Designing a nanobody against a RES domain-containing protein

Let's begin with the surface our nanobody covers. On this RES domain-containing protein from Sphingomonadaceae, a helical stretch rich in charged and aromatic side chains lies beside a patch of strands and loops.

The target's sequence is: MTWTTIRLELARTPAFPNGSAARSYVMRLPIAPDGRIDEQEYRHHPEYATVRRFWPNEPDQHGHLLRTAEGWTLSYAPHDPSFRIEATMIRSGSHLMLIEPDGQALPFEVKAIAA

The starting nanobody is: QVQLVESGGGLVQAGGSLRLSCAASRSISGIYKMGWYRQAPGKQRELVADIITGLPPYYADSVKGRFTIARDNAKNTAYLQMNSLKPEDTAVYYCNALRLSGTSENLWGQGTQVTVSS

Predicted complex (target, then binder):
Amino acid sequence: MTWTTIRLELARTPAFPNGSAARSYVMRLPIAPDGRIDEQEYRHHPEYATVRRFWPNEPDQHGHLLRTAEGWTLSYAPHDPSFRIEATMIRSGSHLMLIEPDGQALPFEVKAIAA
Amino acid sequence: QVQLVESGGGLVQAGGSLRLSCAASRSISGIYKMGWYRQAPGKQRELVADIITGLPPYYADSVKGRFTIARDNAKNTAYLQMNSLKPEDTAVYYCNALRLSGTSENLWGQGTQVTVSS
Repeated sequence: MTWTTIRLELARTPAFPNGSAARSYVMRLPIAPDGRIDEQEYRHHPEYATVRRFWPNEPDQHGHLLRTAEGWTLSYAPHDPSFRIEATMIRSGSHLMLIEPDGQALPFEVKAIAA
Repeated sequence: QVQLVESGGGLVQAGGSLRLSCAASRSISGIYKMGWYRQAPGKQRELVADIITGLPPYYADSVKGRFTIARDNAKNTAYLQMNSLKPEDTAVYYCNALRLSGTSENLWGQGTQVTVSS
């Protein structure tokens, strides 16, 4: 198990037929060799699970990934809306669905996984 | 600033029980997690039990069925009921609270010694 930096980029959508590298997230989570999120290690150090969001024409955001009953919630700054992801496995080249604060579900591709 | 204060530790015979309490010195908001860690001499600190808002309590495998954690959210107080104590439970027990309010802040108590004699 290793605390790992994971870069996500917006995958193909009707608005972005080739995806968008400018619309990205950088997350840090404890990842086992098989790609599973190590939830026991997360519970030891929840504060290590950080997330940054990069979106054109919006300020960069920095926050935490919080474990909830529904999955993983992205929490930025004290009073910002939360985003949600539903994932237990993180692998390069795979896709994750992130639910933006407006309820829009957007596909993201895992572009890089590095310790 | 805010301090966590543990109480309830001590010396107990194997098979006995202890109840640990942890209270914040001031009212605090934004507590995501409260929990208990323990550390025996020469070993790494390990998570024993915690409560994360909205989730069932978590227990380490070594204490499941013997320990029970509870939290009083109104008082920002955590309790650890330790039953069927074993000599291997001997350690300093630390209360922890993780506050998330834009940034993260880990709060730790000073620890309370639990010693289980055979």

Residues are numbered sequentially along each chain, without an antibody scheme. Every structure and outcome here is a computed prediction, untested by experiment.

At the outset, the binder's CDR1 places Tyr32 against the target's Tyr42, Leu66 and Arg67. CDR2 gathers Asp50, Ile52 and Tyr58 around target Arg43, and lays Leu55 along the target's Arg67, Thr68 and Ala69. CDR3 covers the target's Pro46, Glu47, His64 and Leu66, while the framework reaches target Arg43 and His44. Each trial changes the best binder so far, which we'll call the working design.

Trial 1. The Y32R+L100W changes are predicted to compromise affinity for the target. Binder Tyr32 hydrogen-bonds to target Tyr42 and the Arg67 backbone, while Leu100 in CDR3 rests against the target's His64 and Leu66. With a charge at one position and a bulky ring at the other, the variant finds no reliable placement. Either change could be responsible, and we keep the starting design.

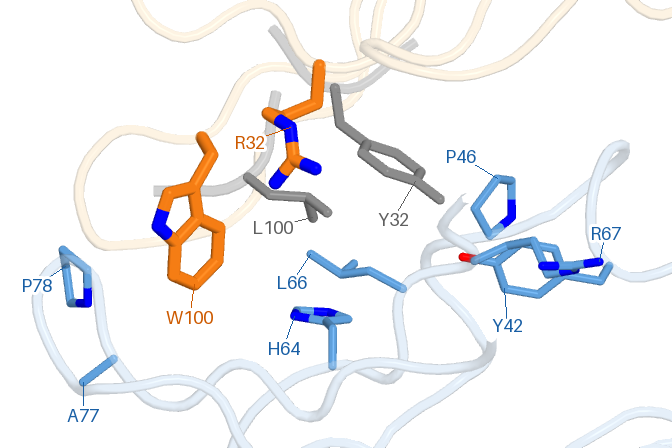
Y32R+L100W is overlaid on the earlier pose near target Tyr42, His64, Leu66 and Arg67, with old side chains gray, new ones orange and target residues blue. Each close-up shows one of several predicted models, with close polar atoms joined by dashes; the description keeps to bonds found in a majority of the models.

Trial 2. After K33D+Y58I+G102I, the computed affinity is lower. Binder Lys33 donates a hydrogen bond to the backbone of target Arg43, which aspartate cannot do. The binder also gives up the Tyr58 ring against the target's Gln40 and Arg43, and a flexible glycine near target Ala77. The new pose is uncertain, so these remain possible causes.

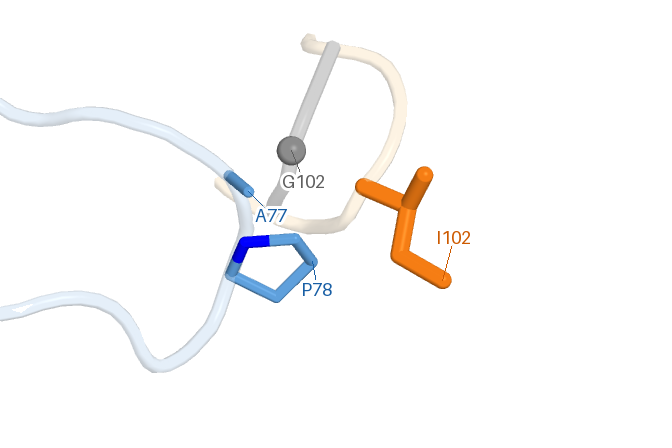
G102I is overlaid on the earlier pose beside target Ala77 and Pro78.

Trial 3. The Y32T+L55M variant is expected to bind about as well as the working design. Threonine loses the contacts of binder Tyr32, while Met55 leaves the target's Thr68 and Ala69, keeps Arg67, and reaches Glu39, Tyr42 and Arg43. The gain in one loop may offset the loss in the other. Neither change goes forward.

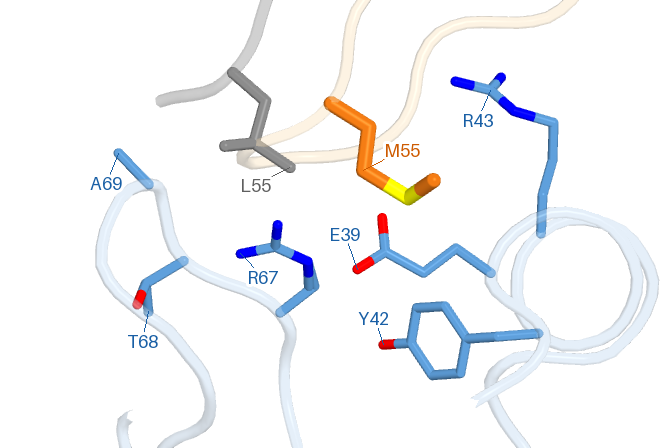
L55M appears among target Glu39, Tyr42, Arg43 and Arg67.

Trial 4. Once K33D+S104N is made, the binder is predicted to grip the target more loosely. Binder Lys33, lying against target Pro46, again has its charge reversed, and Ser104 in CDR3 only brushes the target's Glu47 and His64 beforehand. With no dependable structure for the variant, we cannot divide the blame.

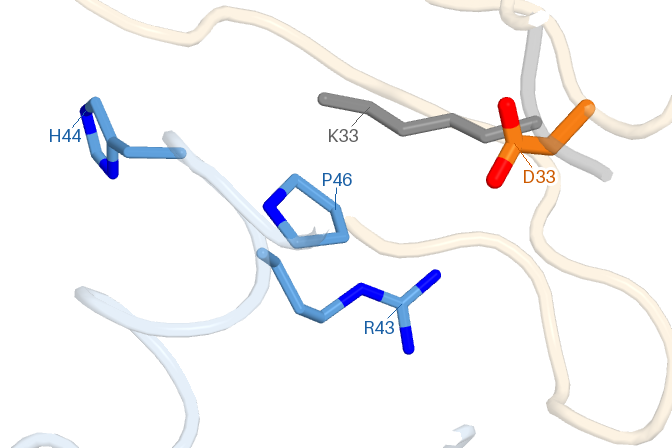
K33D is overlaid on the earlier pose by target Arg43, His44 and Pro46.

Trial 5. The I52D+Y58H+N106S changes reduce the modelled affinity. Binder Ile52 and Tyr58 both lean on target Arg43, and binder Asn106 hydrogen-bonds to target Glu47. An aspartate near an arginine sounds attractive, but arginine also offers a hydrocarbon stem and a flat face for packing. Losing that packing may matter, though the new contacts are unresolved.

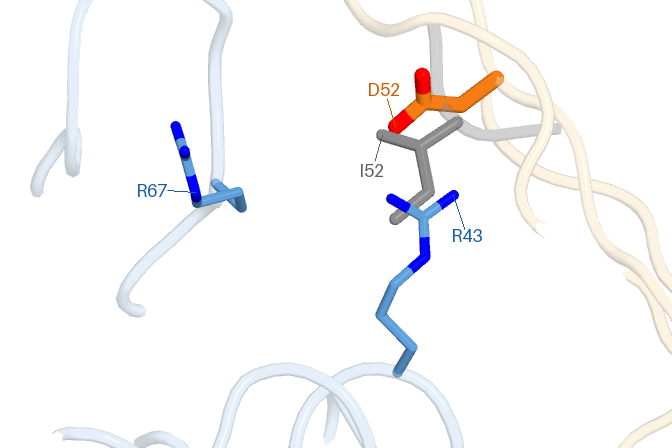
I52D is overlaid on the earlier pose with target Arg43 and Arg67.

Trial 6. After Y32E+I52T+L98I, the predicted affinity is lower, and no clear binding arrangement emerges. The binder trades its CDR1 ring for an acid, trims its cover over target Arg43, and reshapes the side chain lying on target Pro46 and Glu47. A charge beside the target's nonpolar Leu66 could be costly, but its effect isn't isolated.

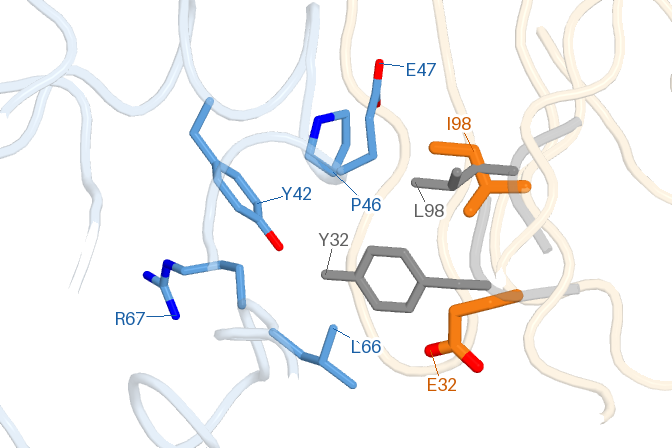
Y32E+L98I is overlaid on the earlier pose near target Tyr42, Pro46, Glu47 and Leu66.

Trial 7. The N106K variant is predicted to bind about as avidly as the working design. In CDR3, a hydrogen bond to target Glu47 becomes a salt bridge, and the lysine adds a hydrogen bond to target His45. Perhaps those bonds only repay the cost of shedding water and ordering a long side chain. We keep asparagine.

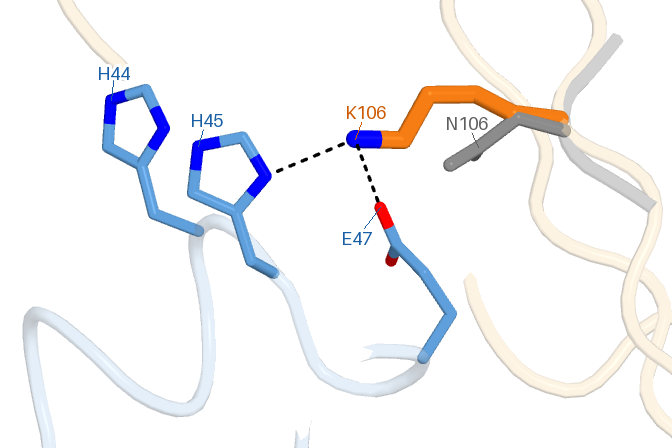
N106K is shown with target His44, His45 and Glu47.

Trial 8. Once D50S is made, the binder is expected to hold the target more tightly. Notice that CDR2 gives up a salt bridge to target Arg43, which serine hardly reaches. Meanwhile, binder Leu55 gains packing against that arginine and binder Lys33 bonds to the target's His44 backbone, although binder Leu100 leaves target Leu66. The aspartate may have cost more to bury than its bridge returned. Ser50 joins the working design.

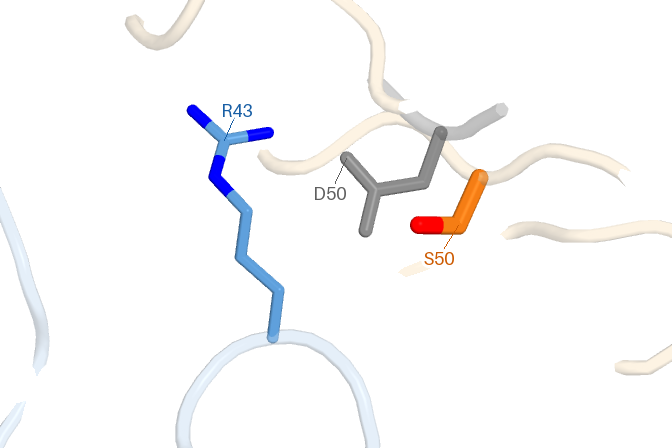
D50S is shown beside target Arg43.

Trial 9. The L55Y+L100V+S101E changes weaken the predicted affinity. Beforehand, binder Leu55 lies against the target's Arg43, Arg67 and Thr68, binder Leu100 meets target Glu47 and His64, and binder Ser101 has no lasting partner. Valine may fit poorly, or the new glutamate may repel target Glu47, but the variant's placement is too uncertain to tell.

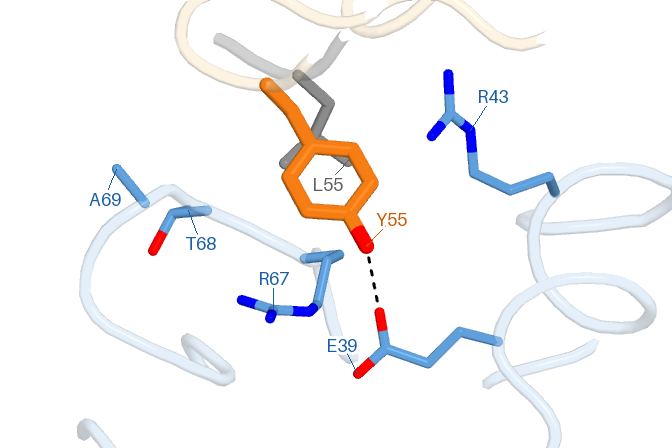
L55Y appears near target Glu39, Arg43, Arg67 and Thr68.

Trial 10. After Y58K+S101T+G102S, the computed affinity is higher. Binder position 58 exchanges packing on target Gln40 for packing on Arg43. In CDR3, the Thr101 backbone hydrogen-bonds to target His64, Ser102 skims the same strand, and Leu100 gains contact with the target's Pro46 and Leu66. A better-seated CDR3 is a plausible explanation, though no single change can take the credit. We carry all three forward.

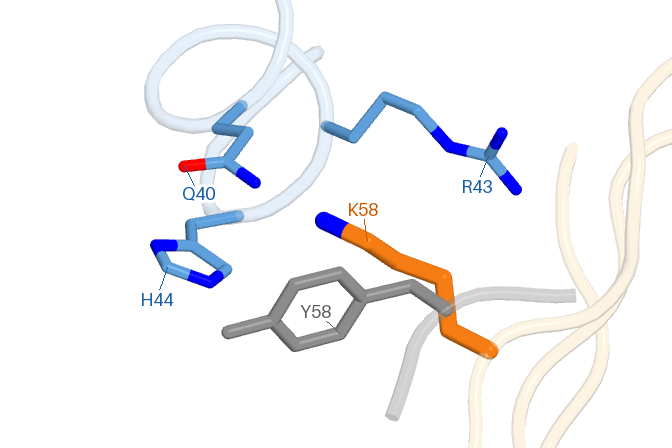
Y58K is shown with target Gln40, Arg43 and His44.

Trial 11. The L55A variant is expected to bind less avidly than the working design. Binder Leu55 spans the target's Arg43 and Arg67, whereas alanine only grazes Arg43. The whole binder shifts, and although CDR3 picks up contacts, binder Tyr32 and Pro56 lose their hydrogen bonds. This single change suggests that bulk at position 55 steadies the surrounding interface.

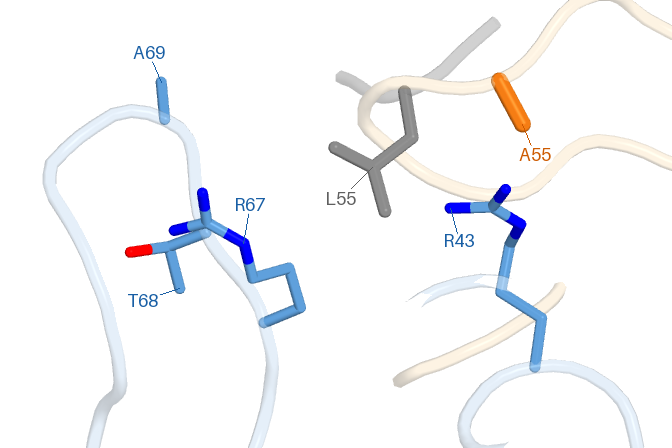
L55A appears beside target Arg43, Arg67, Thr68 and Ala69.

Trial 12. With P56S+L100I, the modelled grip loosens. Binder Ser56 preserves proline's backbone hydrogen bond to target Arg43. Binder Ile100 still meets the target's His64 and Leu66 but loses Pro46 and Glu47, and binder Thr101 loses its backbone bond. Isoleucine's earlier branch may suit this site less well, or removing proline may slacken CDR2.

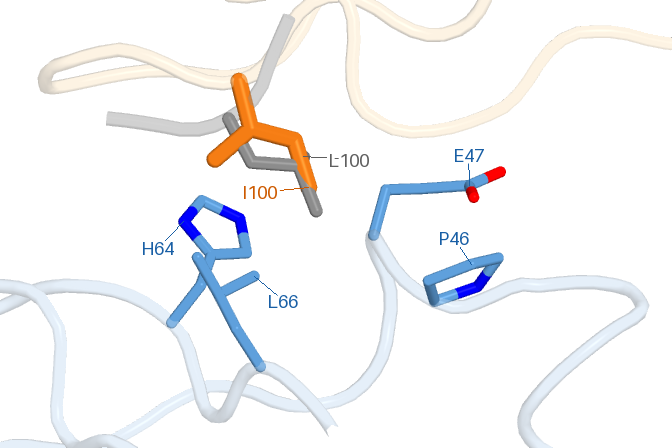
L100I is shown among target Pro46, Glu47, His64 and Leu66.

Trial 13. The G54Y+L55W changes greatly boost the predicted affinity. Where binder Gly54 scarcely reached target Ala69, tyrosine lies along the target's Arg67, Thr68 and Ala69 and hydrogen-bonds to Arg67. Binder Trp55 keeps both target arginines and adds target Tyr42, while the backbone of binder Leu100 gains a bond to target Ser75. Broad rings pack well against arginine, which probably helps here. The pair shares the credit and enters the working design.

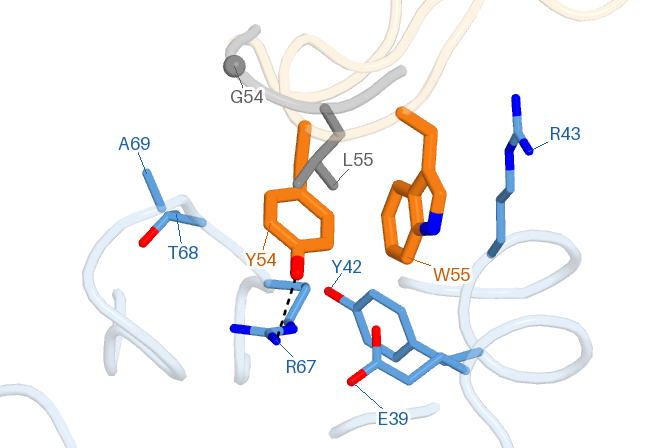
G54Y+L55W appears with target Tyr42, Arg43, Arg67, Thr68 and Ala69.

Trial 14. After Y54G+S102G, the computed affinity is far lower, and the binder has no convincing pose. It loses the ring covering the target's Arg67 to Ala69, along with a serine lightly touching the strand around target His62. The tyrosine seems the larger loss, but two glycines could also make the loops more mobile.

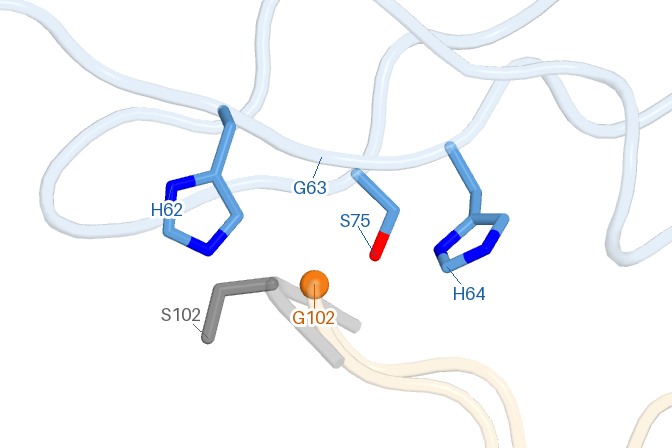
S102G is shown near target His62, Gly63, His64 and Ser75.

Trial 15. The P57L+K58E variant is predicted to bind far less avidly. Both CDR2 positions make only glancing contact with target Arg43, before and after, and the binder even gains some packing elsewhere. The contacts don't explain this result; altered loop stiffness or charge is only a guess.

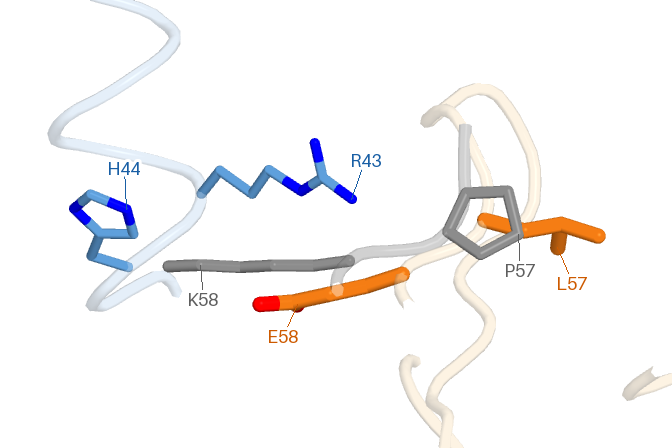
P57L+K58E appears beside target Arg43 and His44.

Trial 16. Once L98I+S102R is made, the binder is expected to grip much more loosely. Binder position 98 loses only a faint touch on target Pro46, while binder Arg102 gains packing and a hydrogen bond with target His62. Little here accounts for so large a drop, so an added bond is no guarantee of improvement.

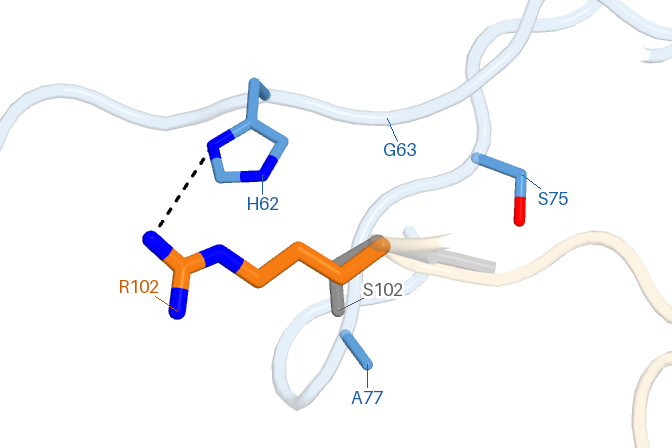
S102R is shown with target His62, Gly63, Ser75 and Ala77.

Trial 17. The Y54S+P57W+L100Y changes severely compromise the modelled affinity. Serine cannot cover the target's Arg67 to Ala69 as binder Tyr54 does, and tryptophan replaces a rigid CDR2 proline. A tyrosine may also crowd the space binder Leu100 fills between target Pro46 and His64. Without a trustworthy new pose, all three remain suspects.

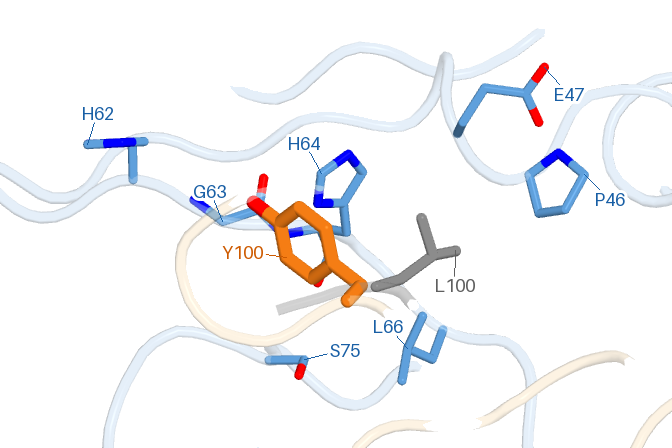
L100Y is overlaid on the earlier pose among target Pro46, Glu47, His64 and Leu66.

Trial 18. After S104N, the predicted affinity is lower. Serine and asparagine at this CDR3 position both just brush the target's Glu47 and His64, so the contacts offer no explanation. The result does caution us against blaming trial 4 on K33D alone.

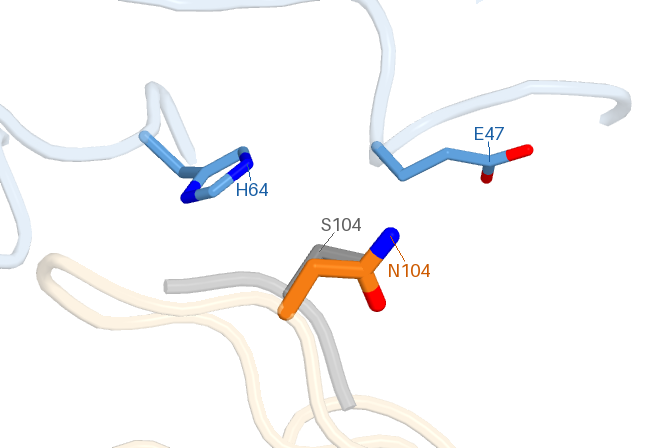
S104N appears near target Glu47 and His64.

Trial 19. The K33M+Y54I+L98H variant is expected to bind far less avidly than the working design. By now, binder Lys33 has no steady partner and binder Leu98 is marginal, whereas binder Tyr54 both covers and hydrogen-bonds to target Arg67. Isoleucine has neither ring nor hydroxyl, making it the likeliest cause, though the variant cannot be placed reliably and the other changes may contribute.

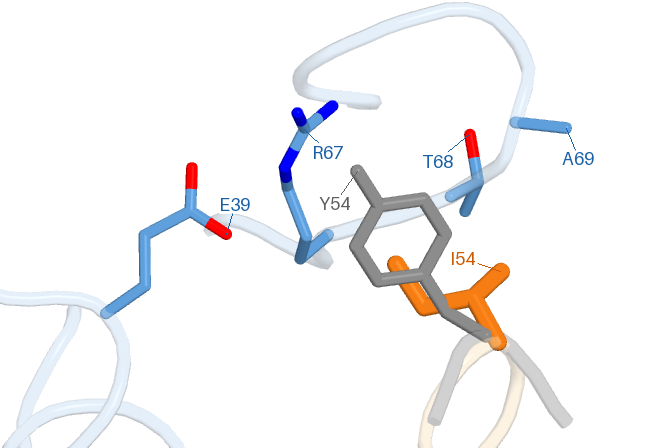
Y54I is overlaid on the earlier pose by target Glu39, Arg67, Thr68 and Ala69.

The best design overall is the one from trial 13. It carries D50S+G54Y+L55W+Y58K+S101T+G102S, has a confidently modelled interface, and is predicted to bind far better than the start.

Its sequence is: QVQLVESGGGLVQAGGSLRLSCAASRSISGIYKMGWYRQAPGKQRELVASIITYWPPKYADSVKGRFTIARDNAKNTAYLQMNSLKPEDTAVYYCNALRLTSTSENLWGQGTQVTVSS

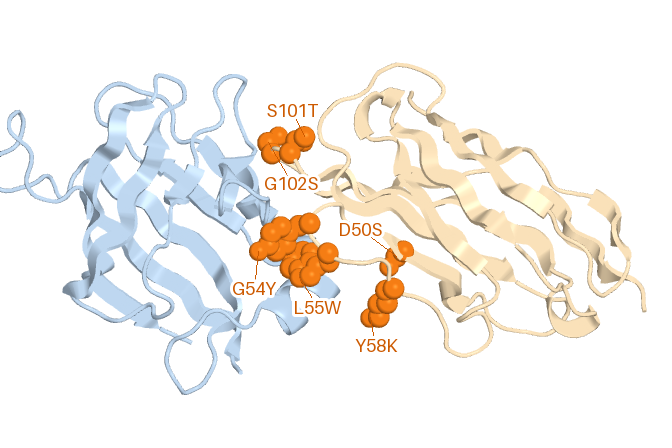
The whole final complex shows the target in pale blue and the binder in pale orange, with side chains that differ from the start as orange spheres.

So what does this target want from a binder? The predictions favor a pair of aromatics in CDR2: Tyr54 along the target's Arg67, Thr68 and Ala69, and Trp55 across its Tyr42, Arg43 and Arg67. In CDR1, Tyr32 supplies packing and hydrogen bonds to target Tyr42 and Arg67, although threonine is tolerated there alongside Met55. In CDR3, they favor leucine at position 100, bridging the target's helical stretch and neighboring strand; every replacement fares worse, though always in company with other changes. The backbones of binder Pro56, Leu100 and Thr101 complete the interface by bonding to target Arg43, Ser75 and His64, respectively.

The predictions also favor a small, neutral serine over aspartate at binder position 50, and give no reward for a salt bridge from position 106. They argue against shrinking position 55 or removing the ring at 54, and every combination that introduces an acidic residue loses ground. Finally, they call for care at lightly contacting binder positions such as 57, 58, 98, 102 and 104, where changes can cost predicted affinity for reasons the contacts do not reveal.